User: Which surface of the Arabidopsis thaliana 15.4 kDa class V heat shock protein is in play for this 94-residue minibinder?

Target: MDFQTIQVMPWEYVLASQSLNNYQENHVRWSQSPDSHTFSVDLPGLRKEEIKVEIEDSIYLIIRTEATPMSPPDQPLKTFKRKFRLPESIDMIGISAGYEDGVLTVIVPKRIMTRRLIDPSDVPESLQLLARAA

Starting binder: SPRLRRRRSRRYLLQFMKHYRKGQKRRALAALRRLEALPGLSPAARRMARLARAFARGKASEARFMVTLQRFLAAQQEADENDVMPFGKPEEEQ

Modelled complex:
Amino acid sequence: MDFQTIQVMPWEYVLASQSLNNYQENHVRWSQSPDSHTFSVDLPGLRKEEIKVEIEDSIYLIIRTEATPMSPPDQPLKTFKRKFRLPESIDMIGISAGYEDGVLTVIVPKRIMTRRLIDPSDVPESLQLLARAA
Amino acid sequence: SPRLRRRRSRRYLLQFMKHYRKGQKRRALAALRRLEALPGLSPAARRMARLARAFARGKASEARFMVTLQRFLAAQQEADENDVMPFGKPEEEQ
């Protein structure tokens, strides 16, 4: 007869994991220039390999932490996950990120909308597309 | 904002736990009163506060309190993770 044991985590483990989560959730900065948006997050005490920056559905920027085989197994990973809606008119391919001195920086370049004069003899009128890229 | 309200709820619950562990029951119950007084307290947070009070008064077991607390905290984290925030406009939205 097998019984499932209800696992009750120690109070210290619960307290430590929640203190880390609350601390990290409070420090996000963003700014912009004519050419780009810049997003900075204070994530001290992590390794580069534990930080993931992802684009979802060409709409969302996701910044999250993920344990690696090198992460300490008996401490809770400092957890952080935030999902941001990307602004319109950005260069998705040009998005870059760097992590230095405990600060994650994500640079989201603005897309320069290019308008071409289309010669009607070159392209059938029915195939003309809006010059805005998604 | 919903994220800020969830954070405040967690903070008071954690204050309750810290004081209770140190034997400071009067201060632990004061943390629960602050939690219960938060404007816009969710039904889940209100139920959690009632269970914490019952536990502190010997009317609920520690195991039931800790299991329920861990489920509550996991749901709070999931809600925080599902919040979508605007990018590049720090004063807009929330």
């Amino acid at each position: 007869m097998d019984f499932q044991t209800i696992q009750v985590m120690p109070w210290e483990y619960v307290l430590a994991s929640q203190s880390l989560n609350n601390y990290q959730e409070n420090h996000v900065r963003w700014s912009q220039s004519p050419d780009s948006h810049t997003f900075s997050v204070d994530l001290p005490g992590l390794r580069k390999e534990e930080i993931k920056v992802e684009i979802e559905d060409s709409i969302y920027l996701i910044i999250r932490t993920e344990a690696t085989p090198m992460s300490p197994p008996d401490q809770p990973l400092k957890t952080f996950k935030r999902k941001f809606r990307l602004p319109e008119s950005i260069d998705m391919i040009g998005i870059s990120a760097g992590y230095e001195d405990g600060v994650l920086t994500v640079i989201v370049p603005k897309r320069i909308m290019t308008r071409r004069l289309i010669d009607p003899s070159d392209v059938p009128e029915s195939l003309q597309l809006l010059a805005r890229a998604a | 904002s919903p994220r800020l309200r969830r954070r405040r709820s967690r903070r008071y619950l954690l204050q309750f736990m810290k004081h209770y562990r140190k034997g400071q029951k009067r201060r632990a119950l004061a943390a629960l009163r602050r939690l219960e007084a938060l404007p816009g307290l969710s039904p889940a947070a209100r139920r959690m506060a009632r269970l914490a009070r019952a536990f502190a008064r010997g009317k609920a077991s520690e195991a039931r309190f800790m299991v329920t607390l861990q489920r509550f905290l996991a749901a709070q984290q999931e809600a925080d993770e599902n919040d979508v925030m605007p990018f590049g406009k720090p004063e807009e939205e929330q």

Model: The site spans a target helix carrying W11, V14 and L15, nearby loops, and strands carrying W30, F39 and K81 to R85. Every structure and binding outcome here is a computer prediction, not a measurement. Each mutant is compared with the baseline, the best design so far.

User: The starting binder has no reliable pose, so its contacts are unknown. What happens to predicted binding with D83E and M85E, in its tail loop?

Model: It improves, and this becomes the baseline. Binder E85 packs against target R82 and F84, forms a salt bridge with R82, and makes backbone hydrogen bonds with target K83 and R85. Binder E83 only grazes target K83. Strand-like pairing with matched charges may anchor the tail, though neither substitution is tested alone.

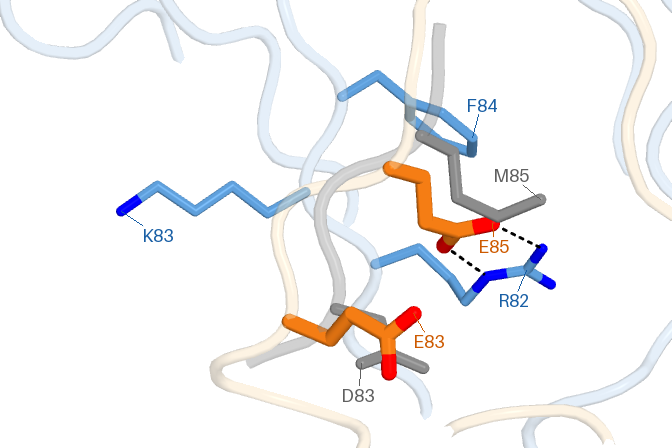
M85E and D83E near target R82, K83 and F84, with old side chains gray, new ones orange and target residues blue. Throughout, dashed lines are the polar contacts of just the one model drawn; the text goes by what most predictions agree on, which may be fewer bonds.

User: Binder L73, in helix 4, contacts target L20, E85 holds target R82, and P86 brushes target F84. Would L73E, E85D and P86F loosen the modelled grip?

Model: Yes, it would loosen. Binder D85 keeps the salt bridge and backbone bonds, but the pose shifts, with E73 against target Q18 and F86 against target R85. Losing a hydrophobic contact or shortening the acid could each contribute.

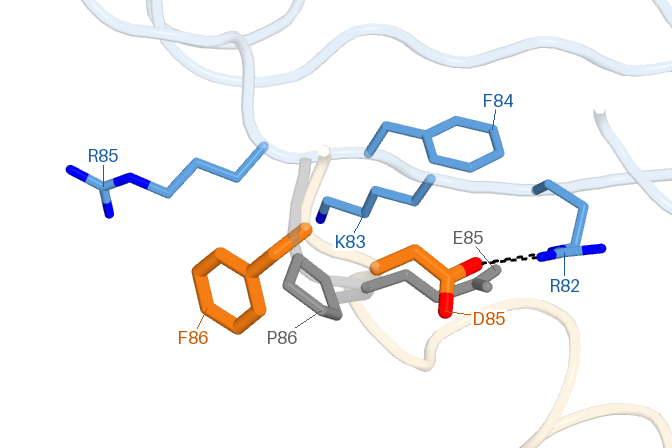
E85D and P86F beside target R82 to R85.

User: In helix 1, R21 lies against target W11 and L15 and pairs with target E12. A63, in helix 4, has no steady partner. Do R21K and A63E strengthen predicted binding?

Model: No, it stays about the same. Lysine preserves the salt bridge, which may explain the tie, and E63 meets target V8.

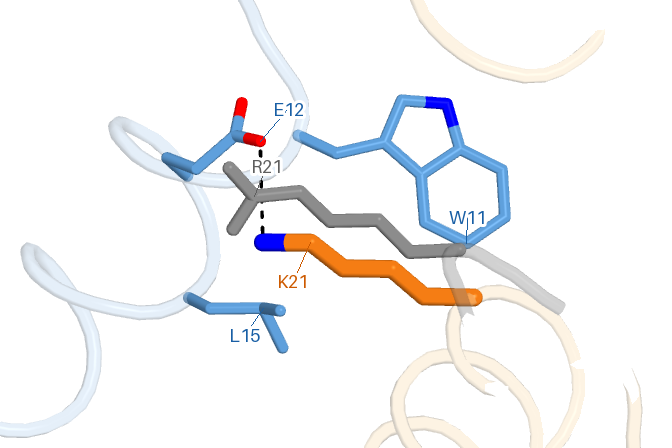
R21K with target W11, E12 and L15.

User: In the tail, F87 rests on target H37, F39 and P87, while K89 skims target W30. True or false: F87P with K89A would outperform the baseline.

Model: False, they are predicted to tie. The pose shifts, the proline meets target R85, and A89 makes only light contacts. Gains and losses elsewhere may cancel.

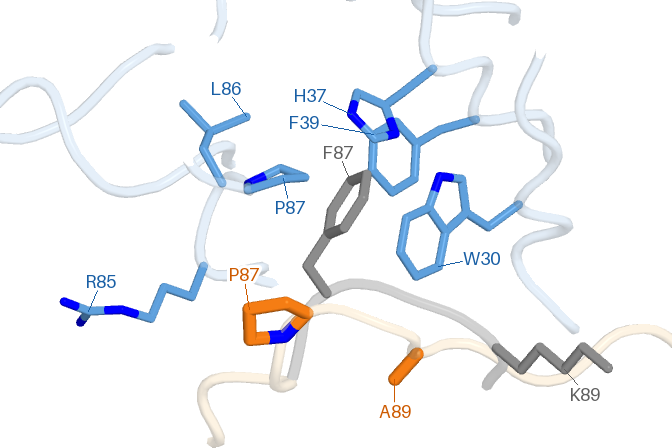
F87P and K89A near target W30, H37, F39 and R85.

User: F87 therefore remains, beside G88, which hardly reaches target W30. What happens with F87W and G88I?

Model: Computed binding is roughly unchanged. The tryptophan spreads onto target L61, F84, L86 and V108, among others, and the isoleucine covers target W30, H37 and P87. The added contacts bring no evident benefit.

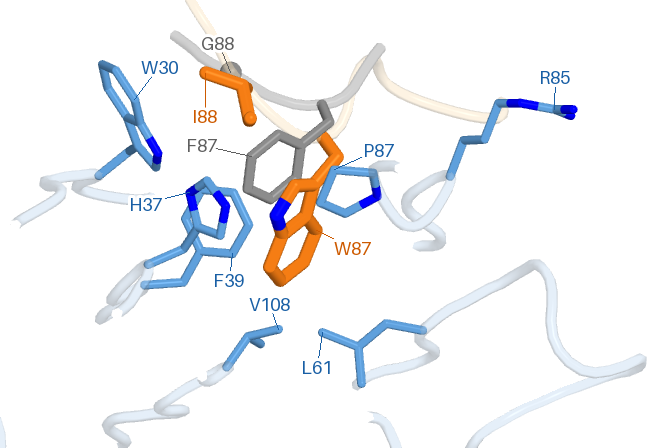
F87W and G88I among target W30, F39, L61 and V108.

User: E62, in helix 4, packs against and hydrogen-bonds to target W11. Would E62P lose grip if F87P also replaced the ring on target F39?

Model: Yes, the predicted grip loosens, and no dependable pose remains. Proline cannot make that side-chain hydrogen bond and may disturb the helix, although E62P is not isolated here.

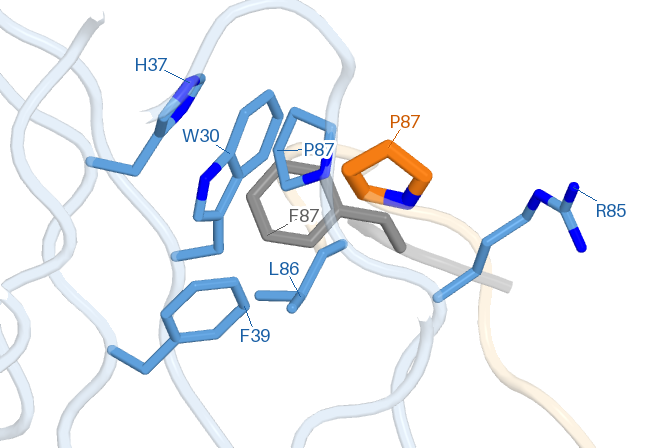
F87P near target W30, H37 and F39.

User: A63 lacks a steady contact, and P86 only brushes target F84. Do A63E and P86Y strengthen binding?

Model: Yes, slightly, in the prediction, and both join the baseline. Binder E63 has no lasting partner, while Y86 lies against target R85. Aromatic rings suit arginine, but phenylalanine made that contact in a weaker mutant, so the cause is uncertain.

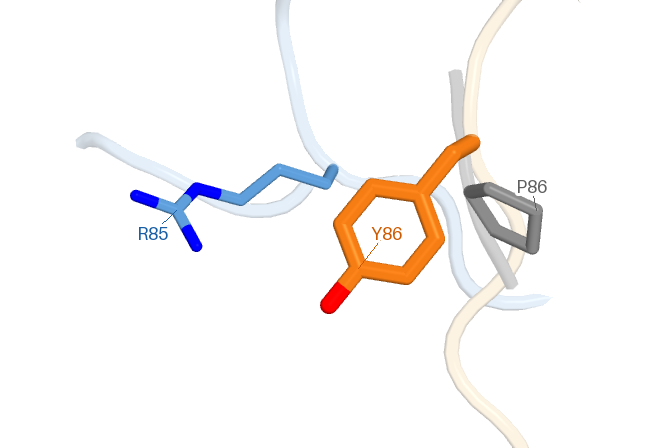
P86Y beside target R85.

User: E62 bonds to target W11, and F87 now touches target W30, F39 and P87. True or false: E62D with F87P would beat the baseline.

Model: False, a tie is expected. Binder D62 bonds to target Q7 instead, perhaps compensating, and the proline still reaches target W30 and F39.

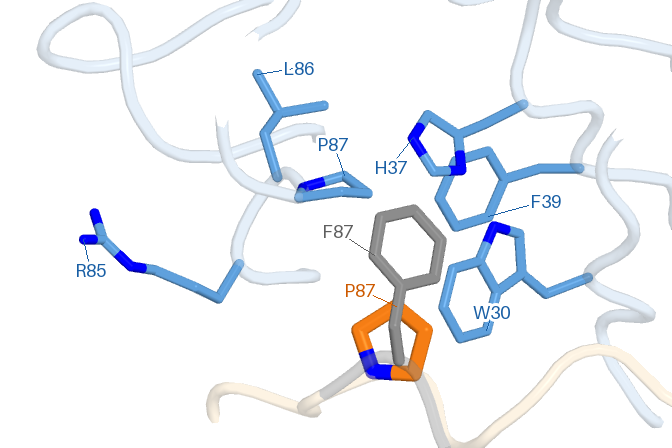
F87P with target W30, F39 and P87.

User: In helix 1, R3 sits near the like charge of target R82, and M17 contacts target W11 and V14. In the tail, V84 touches target Y60, K83 and R85. What happens with R3Q, M17V and V84W?

Model: Predicted binding weakens, and the binder cannot be placed reliably. Valine may fit the helix poorly, or tryptophan may crowd the tail, but the effects cannot be separated.

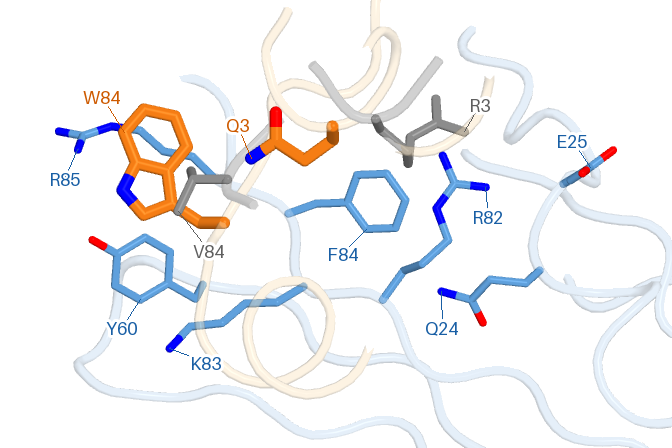
V84W and R3Q near target Y60, R82, K83 and R85.

User: L14 in helix 1 touches target Q18, E81 in helix 4 touches target K81, and F87 sits on target W30, F39 and P87. Would L14Y, E81D and F87A lose grip?

Model: No, the modelled grip stays about the same. Binder Y14 adds target L15, D81 keeps its partner, and A87 retains target F39 and P87 while bonding to the backbone of target R85. A large ring at 87 seems dispensable.

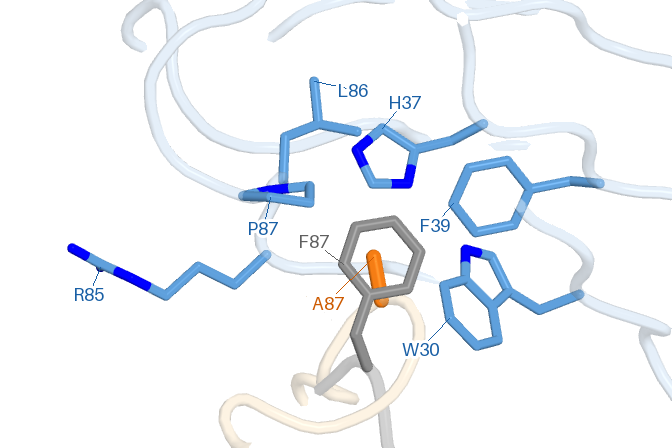
F87A near target F39, R85 and P87.

User: M17 contacts target W11 and V14, and E85 pairs with the target strand. Do M17L and E85P strengthen binding?

Model: No, predicted binding is far weaker, with no trustworthy pose. Proline lacks both the backbone NH for strand pairing and the charge for target R82. That is a plausible cause, though M17L may contribute.

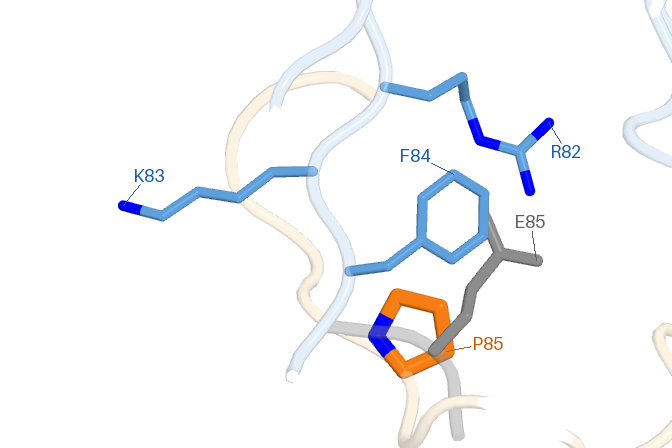
E85P beside target R82, K83 and F84.

User: True or false: E85I with F87P, replacing the acid on target R82 and the ring on target W30 and F39, would outperform the baseline.

Model: False, they tie in the prediction. Binder I85 loses the salt bridge but keeps the packing and backbone bonds, and the proline touches target W30, F39 and F84. This suggests that backbone pairing matters more than charge at 85.

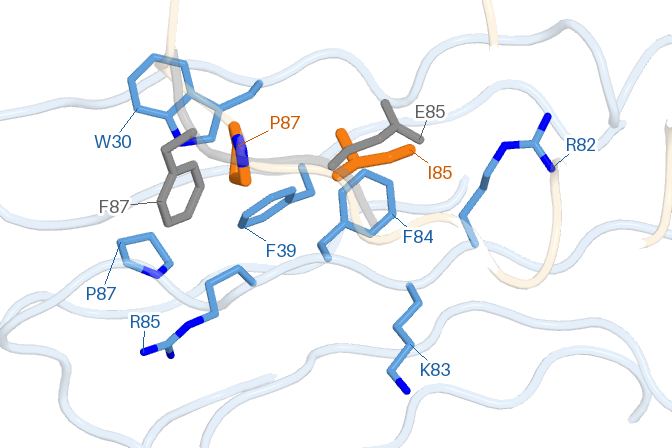
F87P and E85I with target W30, F39, R82 and F84.

User: Y12, in helix 1, has no steady contact, R21 pairs with target E12, and F87 touches target W30, F39 and P87. What happens with Y12H, R21K and F87P?

Model: Computed binding improves slightly, and all three are carried forward. Their contacts are essentially unchanged and do not explain the gain.

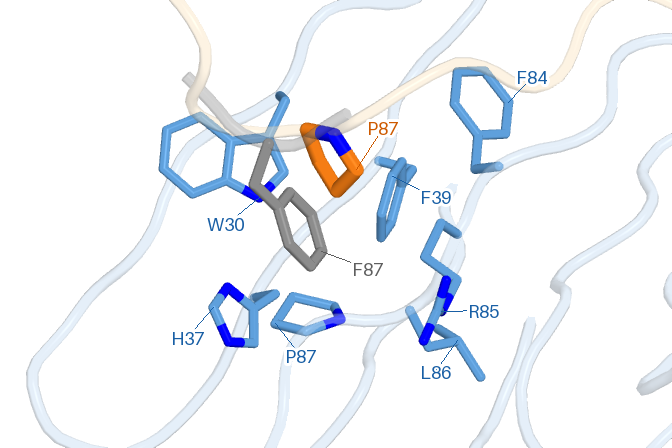
F87P beside target W30, F39 and P87.

User: R7, in helix 1, leans on target E25. Would R7K lose grip?

Model: No, the expected grip is much the same. Lysine forms a salt bridge with target E25 while binder R10 loses its own, probably an even trade.

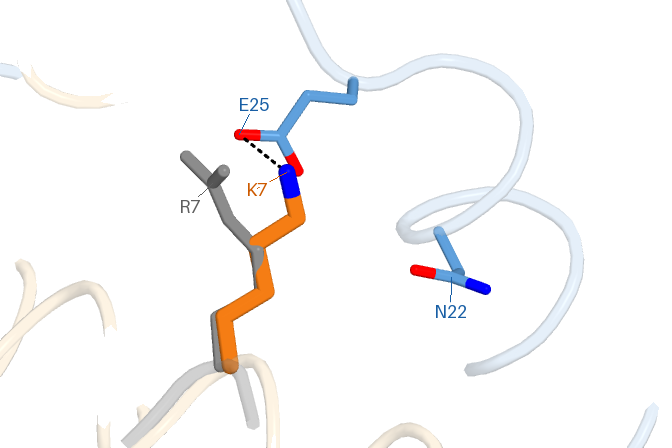
R7K near target N22 and E25.

User: V84 nestles against target Y60, K83 and R85. Does V84Y strengthen binding?

Model: No, predicted binding weakens. Tyrosine touches the same residues, while binder M17 loses target V14. Together with the weaker mutant containing V84W, this suggests that a compact side chain fits better.

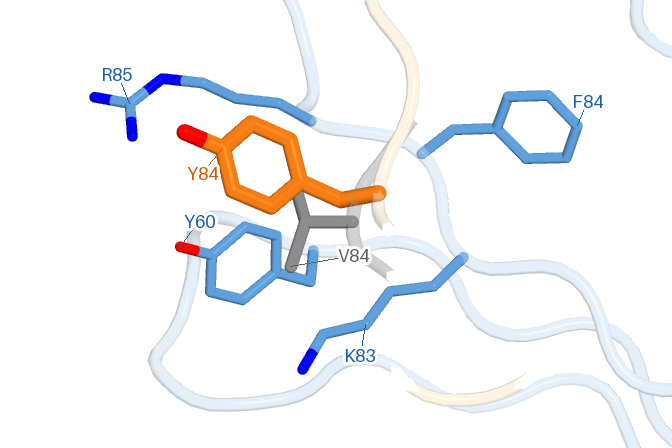
V84Y among target Y60, K83 and R85.

User: G88 makes only glancing contact with target W30. True or false: G88E would outperform the baseline.

Model: True, it is predicted to bind better and becomes the baseline. Binder E88 packs against target W30, and binder E91 gains a salt bridge with target R82. Replacing glycine probably adds contact surface and may steady the tail.

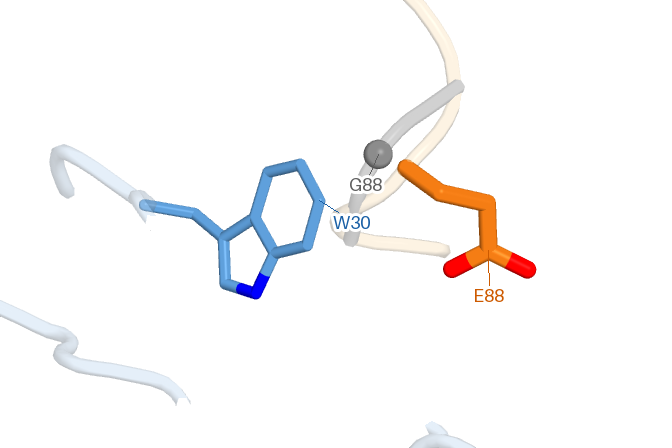
G88E beside target W30.

User: K59, in a loop, has no regular partner, and L69, in helix 4, just grazes target V14. What happens with K59R and L69V?

Model: Modelled binding improves, and both are kept. Neither gains a contact, and the salt bridge from binder E91 disappears, so the contacts leave this unexplained.

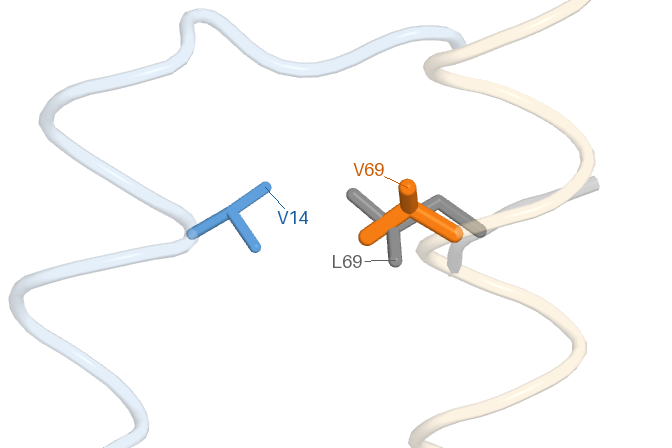
L69V near target V14.

User: Binder P87 rests on target W30 and F39. Would P87F lose grip?

Model: Yes, its predicted grip loosens, so proline stays. Phenylalanine adds target V28 and F84, but binder E88 comes off target W30. Since large and small residues at 87 tied in earlier mutants, proline's advantage may depend on neighbors such as E88.

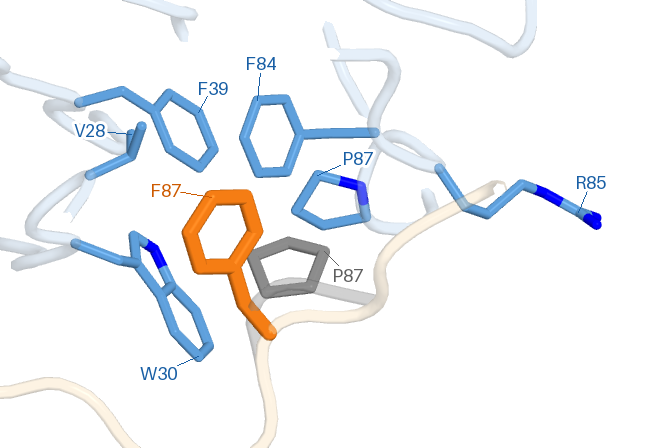
P87F among target V28, W30, F39 and F84.

User: Which design is best overall?

Model: The one carrying Y12H, R21K, K59R, A63E, L69V, D83E, M85E, P86Y, F87P and G88E. It is predicted to bind far better than the start, with moderate confidence in its interface.

Final binder: SPRLRRRRSRRHLLQFMKHYKKGQKRRALAALRRLEALPGLSPAARRMARLARAFARGRASEERFMVTVQRFLAAQQEADENEVEYPEKPEEEQ

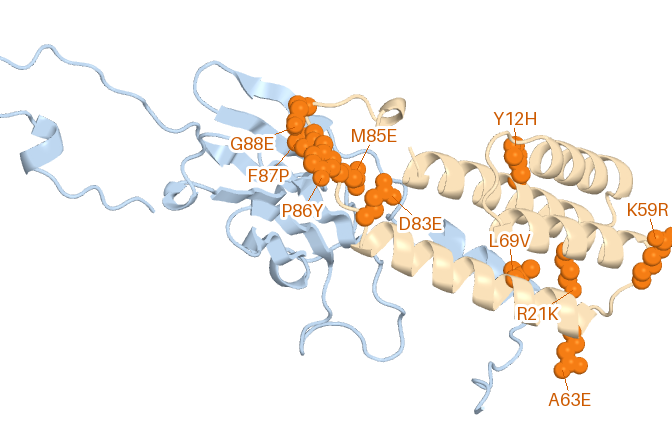
The final complex, with the target pale blue, the binder pale orange and side chains that differ from the start as orange spheres.

User: What does this target want from a binder?

Model: The predictions favor two contact regions. In the helices, binder M17, Y20, F55, F65 and M66 surround target W11 with hydrophobic and aromatic side chains, and E62 hydrogen-bonds to it. Binder Q70 bonds to the backbone of target Q7 and M9. Basic residues meet the acids: binder K21 with target E12, and R10 and R11 with target E25. Most of these roles rest on modelled contacts alone.

In the tail, the predictions favor a compact valine at 84 and a residue at 85 that can pair with the backbone of target K83 and R85, with glutamate also matching target R82. Binder Y86 lies on target R85, followed by proline against target W30 and F39 and glutamate against W30.

They argue against bulky aromatics at 84, against restoring phenylalanine at 87 in this tail and, less certainly, against proline at 62 or 85. More contacts alone do not reliably improve predicted binding.